Changing a nanobody against a Fodinibius DUF5666 domain

The surface this nanobody covers, on a DUF5666 domain-containing protein from Fodinibius, is made of short stretches of strand and their neighboring loops. It mixes acidic side chains with hydrophobic ones.

Target sequence: MGRITKLLFVLLIAVTITQCNNINSTPDTDLHFEGEVTYMELEGGFWAVQTDEETYEPTNLPSEFQKDGLEVTVSANIEENMGSIRMVGPIIRIVDIAKR

Starting nanobody: EVQLQASGGGFVQPGGSLRLSCAASGYISKFLYVGWFRQAPGKEREFVSAIKTRRKDKTYYADSVKGRFTISRDNSKNTVYLQMNSLRAEDTATYYCAPSFSANWESFLTNQRYWGQGTQVTVSS

Structure prediction before any mutation:
């Protein structure tokens, strides 16, 4: 609060507003889908999120979502640099996840 | 870890029928799909058919087998079946079943780690 009132320079206020606008902008993620968290008992076990058409392997599934059968809504980006080495489906980084 | 094993192959005359079975050592409902694939000598492995393993049934067929082959499942037996009717010489191949994690059949072909032994189908004229 004192930082905003101390920043009497228009440039600093504009930069702060721009950063807030960027933070408030919904990033355009590669994927938006509803799915089911599934523990895959293959390859030593891993967590996935499945739709009717695809199985996604998240790199960053939060521990509170690690529940087999949990229905979720996901916004995520595809990890293109990792390719298909995992051999199950696209590897994703979750940006937003919520229980349904 | 769940493994899938294909069986039920054999020798049959053109126009004949065979029923293949794909038995899992665990619950097939953990997969998104179970698919049938085949490979003839000197050819690449190709998609034949797939069935969704949980919730609503959803089935897929290669154009070359539509109307002749029927895929089905019995989750209580953790088994997927392929009923093959009106068999032709070009259906001669080793048939494999494998789990699928996508409706994109090319990803099936790259997941050879999950493949068991196949079952030979020979349609002799």
């Amino acid at each position: 609060m004192g930082r905003i009132t101390k920043l009497l320079f228009v440039l600093l206020i504009a930069v702060t507003i721009t950063q807030c606008n960027n933070i408030n902008s919904t990033p355009d993620t590669d994927l938006h889908f509803e799915g089911e968290v599934t523990y895959m008992e293959l390859e030593g076990g891993f967590w996935a999120v499945q739709t009717d058409e695809e199985t996604y392997e998240p790199t960053n599934l939060p521990s509170e979502f690690q529940k087999d059968g949990l229905e979720v809504t996901v916004s995520a980006n595809i990890e293109e640099n990792m390719g298909s080495i995992r051999m199950v489906g696209p590897i994703i980084r979750i940006v937003d996840i919520a229980k349904r | 870890e769940v493994q899938l094993q294909a069986s039920g192959g054999g020798f049959v005359q053109p126009g004949g029928s065979l029923r293949l079975s794909c038995a899992a050592s665990g619950y097939i409902s953990k997969f998104l799909y179970v698919g049938w694939f085949r490979q003839a000598p000197g050819k690449e492995r190709e998609f034949v058919s797939a069935i969704k393993t949980r919730r609503k049934d959803k089935t897929y067929y290669a154009d070359s087998v539509k109307g002749r082959f029927t895929i089905s499942r019995d989750n209580s037996k953790n088994t997927v079946y392929l009923q093959m009717n009106s068999l032709r010489a070009e259906d001669t191949a080793t048939y494999y079943c494998a789990p699928s994690f996508s409706a994109n059949w090319e990803s099936f072909l790259t997941n050879q780690r999950y493949w068991g032994q196949g079952t030979q189908v020979t349609v002799s004229s």

Numbering runs sequentially along each chain, not by an antibody scheme. All structures and binding outcomes here are computed, and none is measured. Each mutant is made from, and compared with, the best design so far, called the parent. The first parent is the starting nanobody, which has no reliably modelled position on the target.

1. F101M with Y114R gives a loss in predicted affinity. Both changes remove aromatic rings from the binder's CDR3, leaving a flexible thioether and a positive charge. Neither parent nor mutant docks convincingly, so contacts cannot explain the loss.

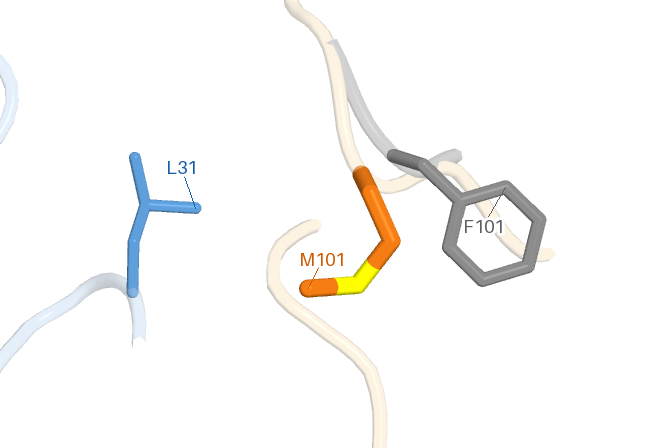
F101M near target L31, with the old binder overlaid on the new pose; in close-ups, old side chains are gray, new ones orange and target residues blue. In every panel, a dashed line is a polar contact in that particular model; the description keeps to bonds found in a majority of the models.

2. The F101I, S102G mutant looks like a worse binder than the parent in the prediction. In CDR3, a ring becomes a branched aliphatic group, and its neighbor loses a hydroxyl and gains backbone freedom. The placement remains too uncertain to interpret.

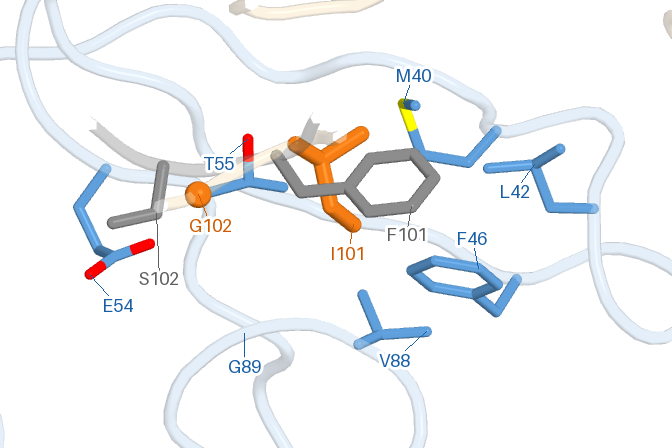
F101I and S102G with target M40, L42, F46, E54, T55, V88 and G89.

3. For R55N with K58Y, the computed result is weaker binding. CDR2 gives up positive charge, which could matter against an acidic target, but there is no trustworthy pose to test that idea.

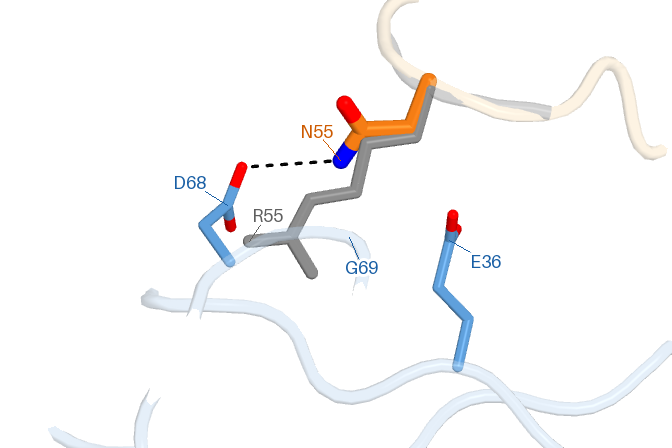
R55N near target E36, D68 and G69, with the old binder overlaid on the new pose.

4. The verdict on R54Y with Y114K is reduced predicted binding. CDR2 trades a positive charge for an aromatic ring while CDR3 does the reverse. The complex is still poorly defined, leaving the cause open.

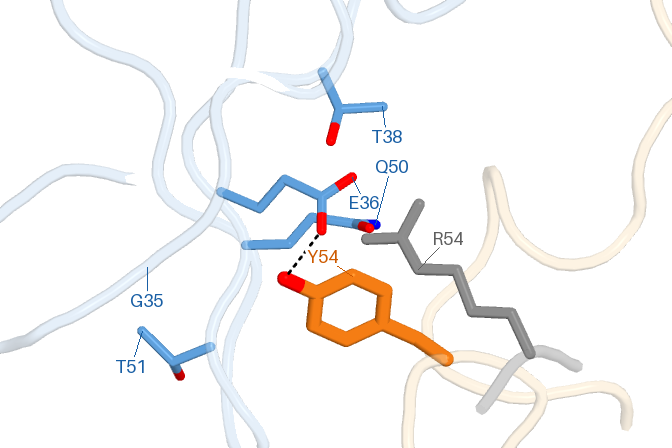
R54Y with target G35, E36, T38, Q50 and T51.

5. With F31Y and A103E, the modelled hold on the target is weaker than the parent's. CDR1 gains a hydroxyl and CDR3 a negative charge. Repulsion from target acids is possible, though no dependable contacts support it. The starting nanobody remains the parent.

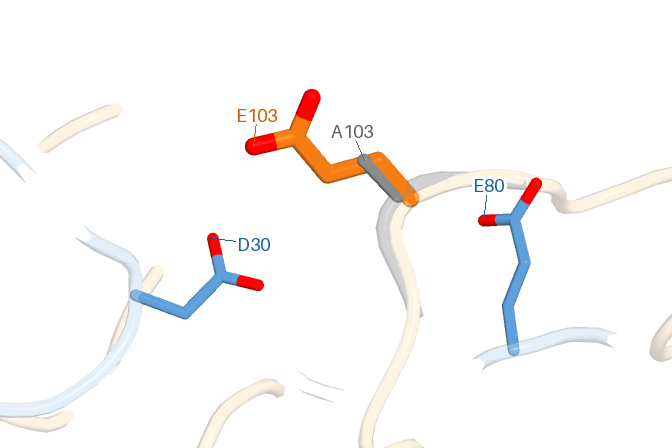
A103E near target D30 and E80, with the old binder overlaid on the new pose.

6. S100L with L109P brings a gain in predicted affinity. The binder now takes up a credible position, with P109 resting against target M87 and L100 making no lasting target contact. Proline restricts the backbone and leucine adds hydrophobic bulk, so either may help organize CDR3. Both changes carry forward.

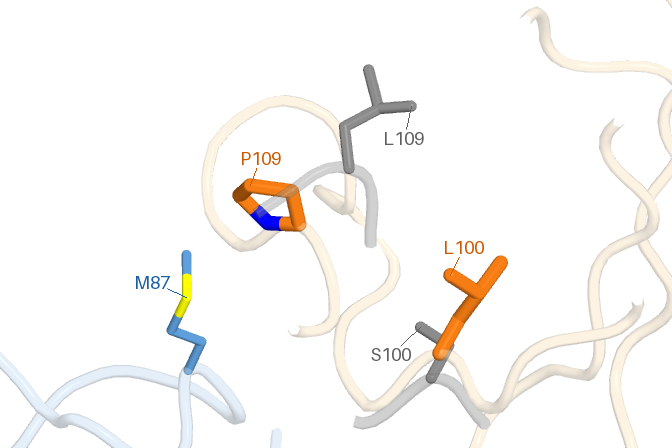
L109P and S100L with target M87.

7. The K30A, Y114W mutant is predicted to bind neither better nor worse than the parent. In CDR1, K30 lies against target T38, hydrogen-bonds to the backbone of target Y39 and forms a salt bridge with target D68; alanine only grazes this area. In CDR3, W114 still covers target L42 and E43 but lacks tyrosine's hydrogen bond to E43. Binder R54 takes over the contacts with T38 and D68, which may offset these losses and others in CDR3. The parent stays.

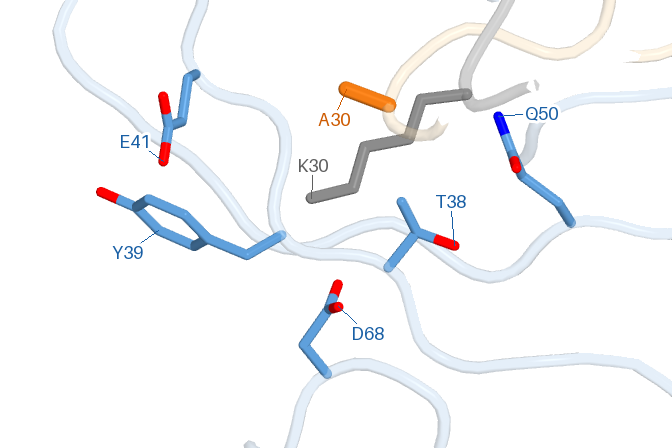
K30A with target T38, Y39, E41, Q50 and D68.

8. Computed binding for L32N with F108L is much weaker. In the parent, L32 of CDR1 nestles against target Q50, E53 and E54, while F108 of CDR3 lies on target G89 and P90. The mutant no longer docks reliably. Polar asparagine may be a poor substitute for leucine's packing, and leucine for a flat ring, but the two effects cannot be separated.

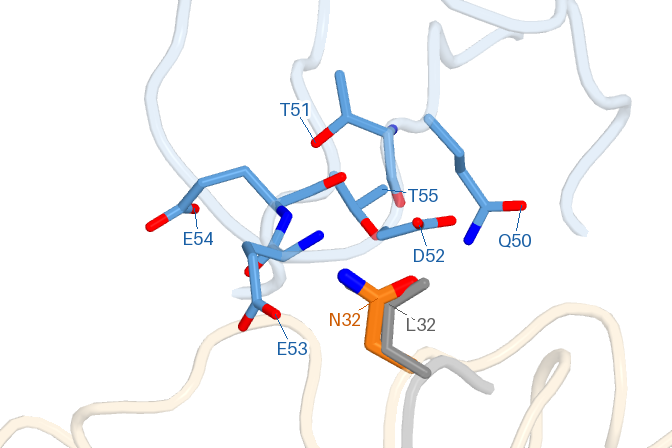
L32N with target Q50, T51, D52, E53, E54 and T55.

9. For A103K with S107L, the predicted verdict is improved binding. In CDR3, A103 already touches target E53 and shares a backbone hydrogen bond with it. Lysine keeps these contacts and adds a salt bridge to that glutamate. L107 brushes target M87, where serine made no steady contact. New hydrogen bonds also join the backbones of binder T110 and target M87, and binder Y114 to the backbone of target E43. Charge pairing is an attractive explanation, although either change could contribute. This mutant becomes the parent.

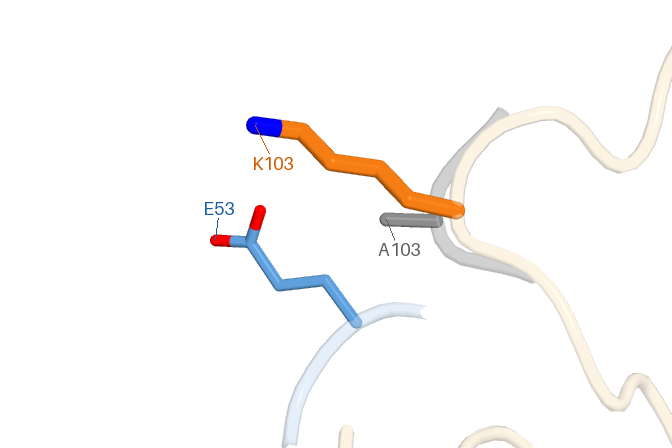
A103K with target E53.

10. With R113N and Y114A, the predicted grip on the target is far weaker than the parent's. These CDR3 residues hold one target loop: R113 forms a salt bridge with E43, while Y114 leans on L42 and E43 and hydrogen-bonds to E43's side chain and backbone. Asparagine has no charge, and alanine has neither ring nor hydroxyl. The binder's placement becomes uncertain, suggesting that the pair anchors it.

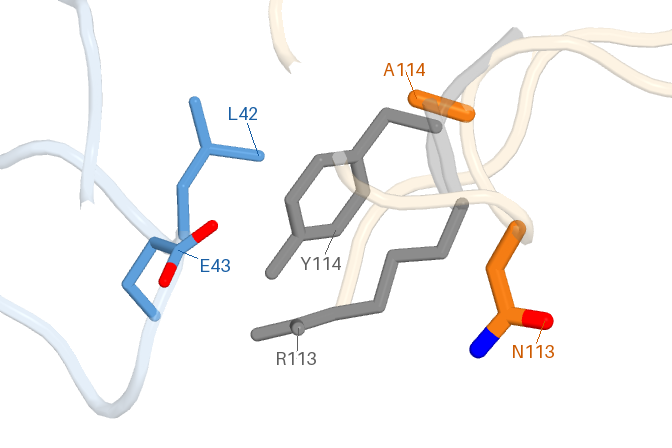
Y114A and R113N with target L42 and E43.

11. K52S gives a large gain in predicted affinity. In CDR2, K52 only skims target D52, without a salt bridge, and serine has no persistent target contact. Binder Y33 now settles against target E53. Removing a long, poorly paired side chain may let the neighboring loops sit better, though the contacts explain little of so large a gain. K52S carries forward.

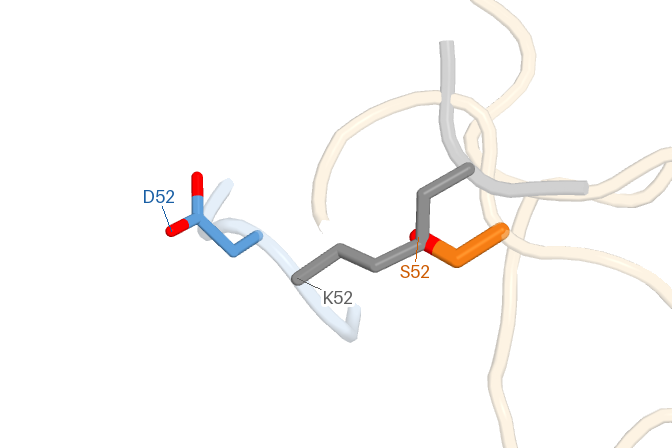
K52S with target D52.

12. The L32F, F108L mutant looks, in the model, like a much worse binder than the parent. Binder L32 fits along target Q50, D52, E53 and E54, and F108 spans target V88, G89 and P90. With leucine and phenylalanine exchanged, no dependable pose remains. Overall hydrophobicity is preserved, so shape probably matters. F108L is shared with mutant 8 and could account for both losses.

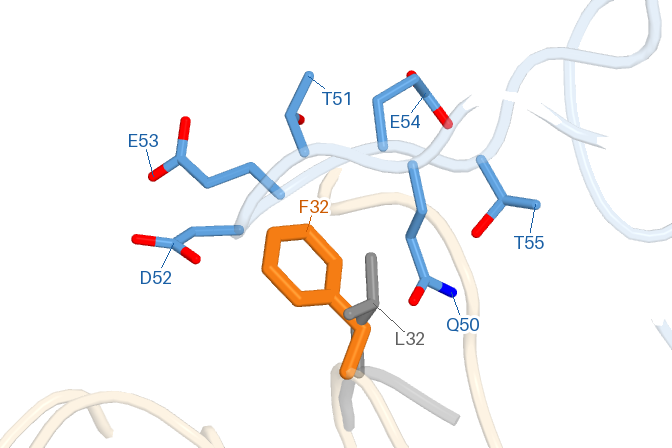
L32F with target Q50, T51, D52, E53, E54 and T55, with the mutant overlaid on the parent's pose.

13. For I28T, computed binding is weaker. In CDR1, I28 just reaches target L42, and the smaller, polar threonine loses that contact. Farther away, binder K103 loses its salt bridge and backbone hydrogen bond to target E53, and F108 leaves target V88. New contacts from binder Y33 and L107 apparently do not compensate. A residue at the rim may thus influence how the whole binder sits.

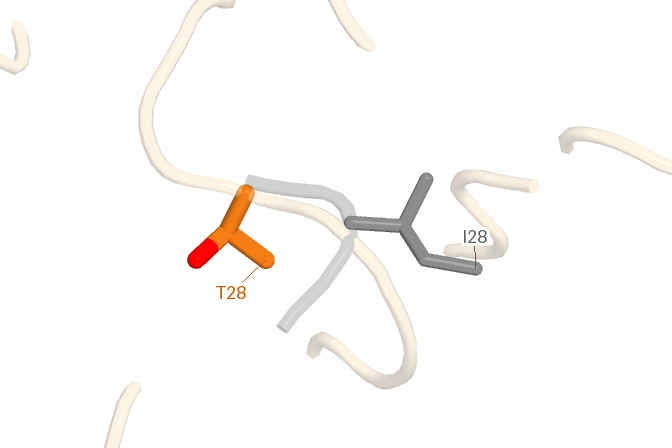
I28T, with the old binder overlaid on the new pose and no target residue close enough to draw.

14. The verdict on E106I with Q112E is greatly reduced predicted binding. Neither CDR3 position holds a steady target contact before or after. Yet binder Y114 loses its packing on target L42 and E43 and its hydrogen bond to the E43 backbone. Moving a negative charge and adding a hydrophobic group may reshape CDR3 enough to disturb that anchor.

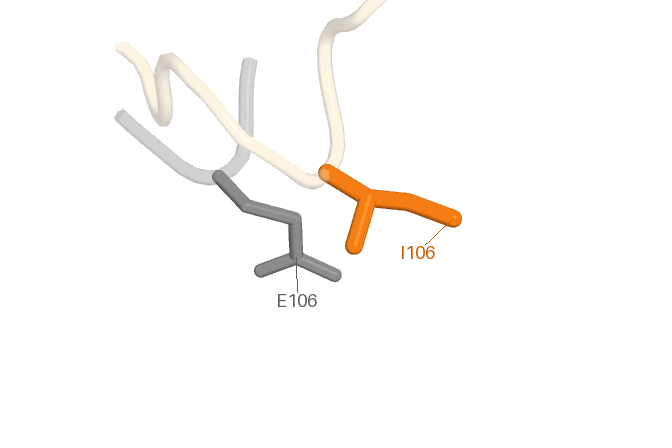
E106I, with no target residue close enough to draw.

15. With I28T and E106I, the modelled association is far weaker than the parent's. Position 28 again loses its light touch on target L42, and position 106 remains out of contact. Binder K103 loses its backbone hydrogen bond to target E53, and F108 comes off target G89 and P90. The drop exceeds that for I28T alone, suggesting that E106I carries its own indirect cost.

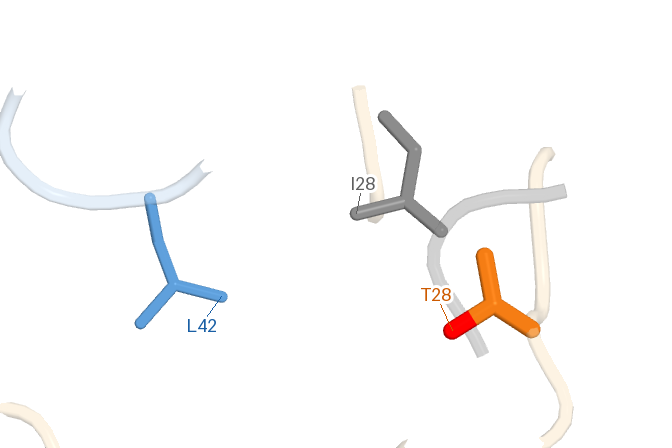
I28T with target L42.

16. V34M produces a loss in predicted affinity. Neither valine nor methionine at this CDR1 position steadily contacts the target, but the salt bridge from binder K103 to target E53 disappears. The longer side chain may disturb the packing that supports the binding loops.

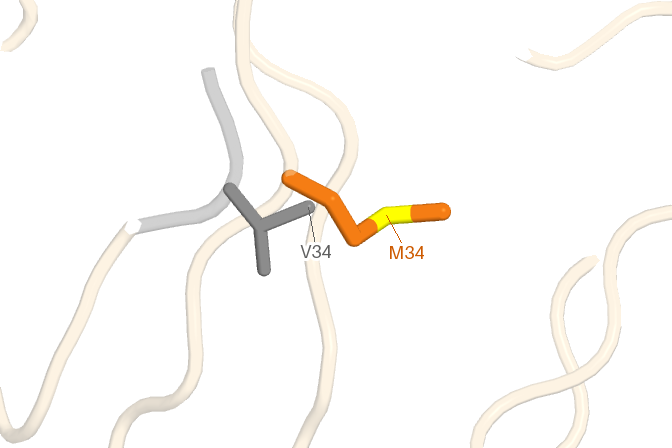
V34M, with no target residue close enough to draw.

17. The L32F, F101I mutant is expected to be a much worse binder than the parent. Binder L32 lines the target's Q50 and D52–E54 stretch. F101, in CDR3, sits against target M40, L42 and V88, while its backbone hydrogen-bonds to target T55. The mutant cannot be placed with confidence. A ring may crowd position 32, and isoleucine may fill the hydrophobic patch poorly. Both changes also appear in earlier losing mutants, but neither is tried alone.

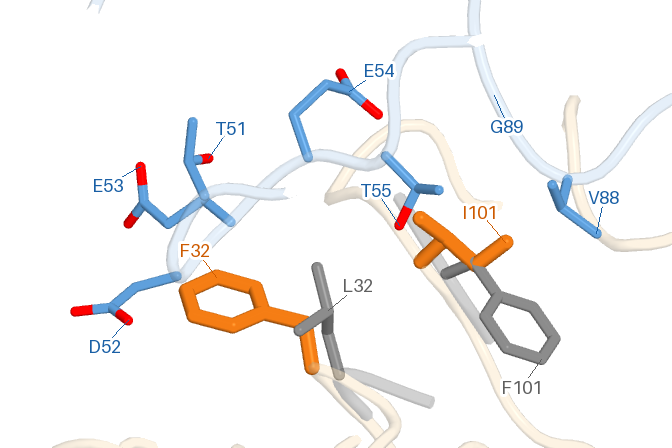
F101I and L32F with target T51–T55, V88 and G89, with the mutant overlaid on the parent's pose.

The best design overall is mutant 11, which carries K52S, S100L, A103K, S107L and L109P. It is predicted to bind far better than the starting nanobody, through a confidently modelled interface.

Final nanobody: EVQLQASGGGFVQPGGSLRLSCAASGYISKFLYVGWFRQAPGKEREFVSAISTRRKDKTYYADSVKGRFTISRDNSKNTVYLQMNSLRAEDTATYYCAPLFSKNWELFPTNQRYWGQGTQVTVSS

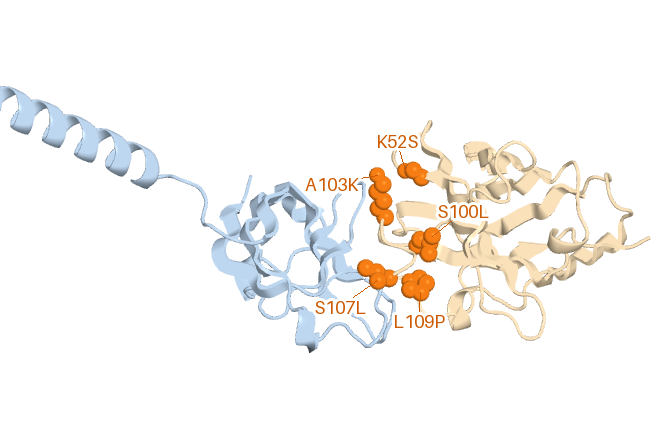
The whole final complex, with the target pale blue, the binder pale orange and side chains that differ from the start as orange spheres.

Against this target, the predictions favor well-fitted hydrophobic contacts flanked by positive charges. On the binder, that means phenylalanine at 101 for target M40, L42 and V88, with its backbone paired to target T55; phenylalanine at 108 over target V88–P90; and leucine at 32 along target Q50 and D52–E54. Binder P109 ends up against target R86. Most of these preferences rest on paired changes, so individual contributions remain uncertain.

The target's acids take basic or hydrogen-bonding partners: binder K103 and R55 for E53, S102 for E54, and R113 with an aromatic residue at 114 for E43. Binder K30 pairs with target D68 but appears replaceable, at least alongside Y114W. Positive charge is not favored everywhere, since serine does much better than lysine at binder position 52.

The predictions argue against stripping positions 113 and 114 together, and against the substitutions tried at 32, 101 and 108. They also favor keeping binder I28, V34 and probably E106, which make little or no target contact but seem to keep the contacting residues in place.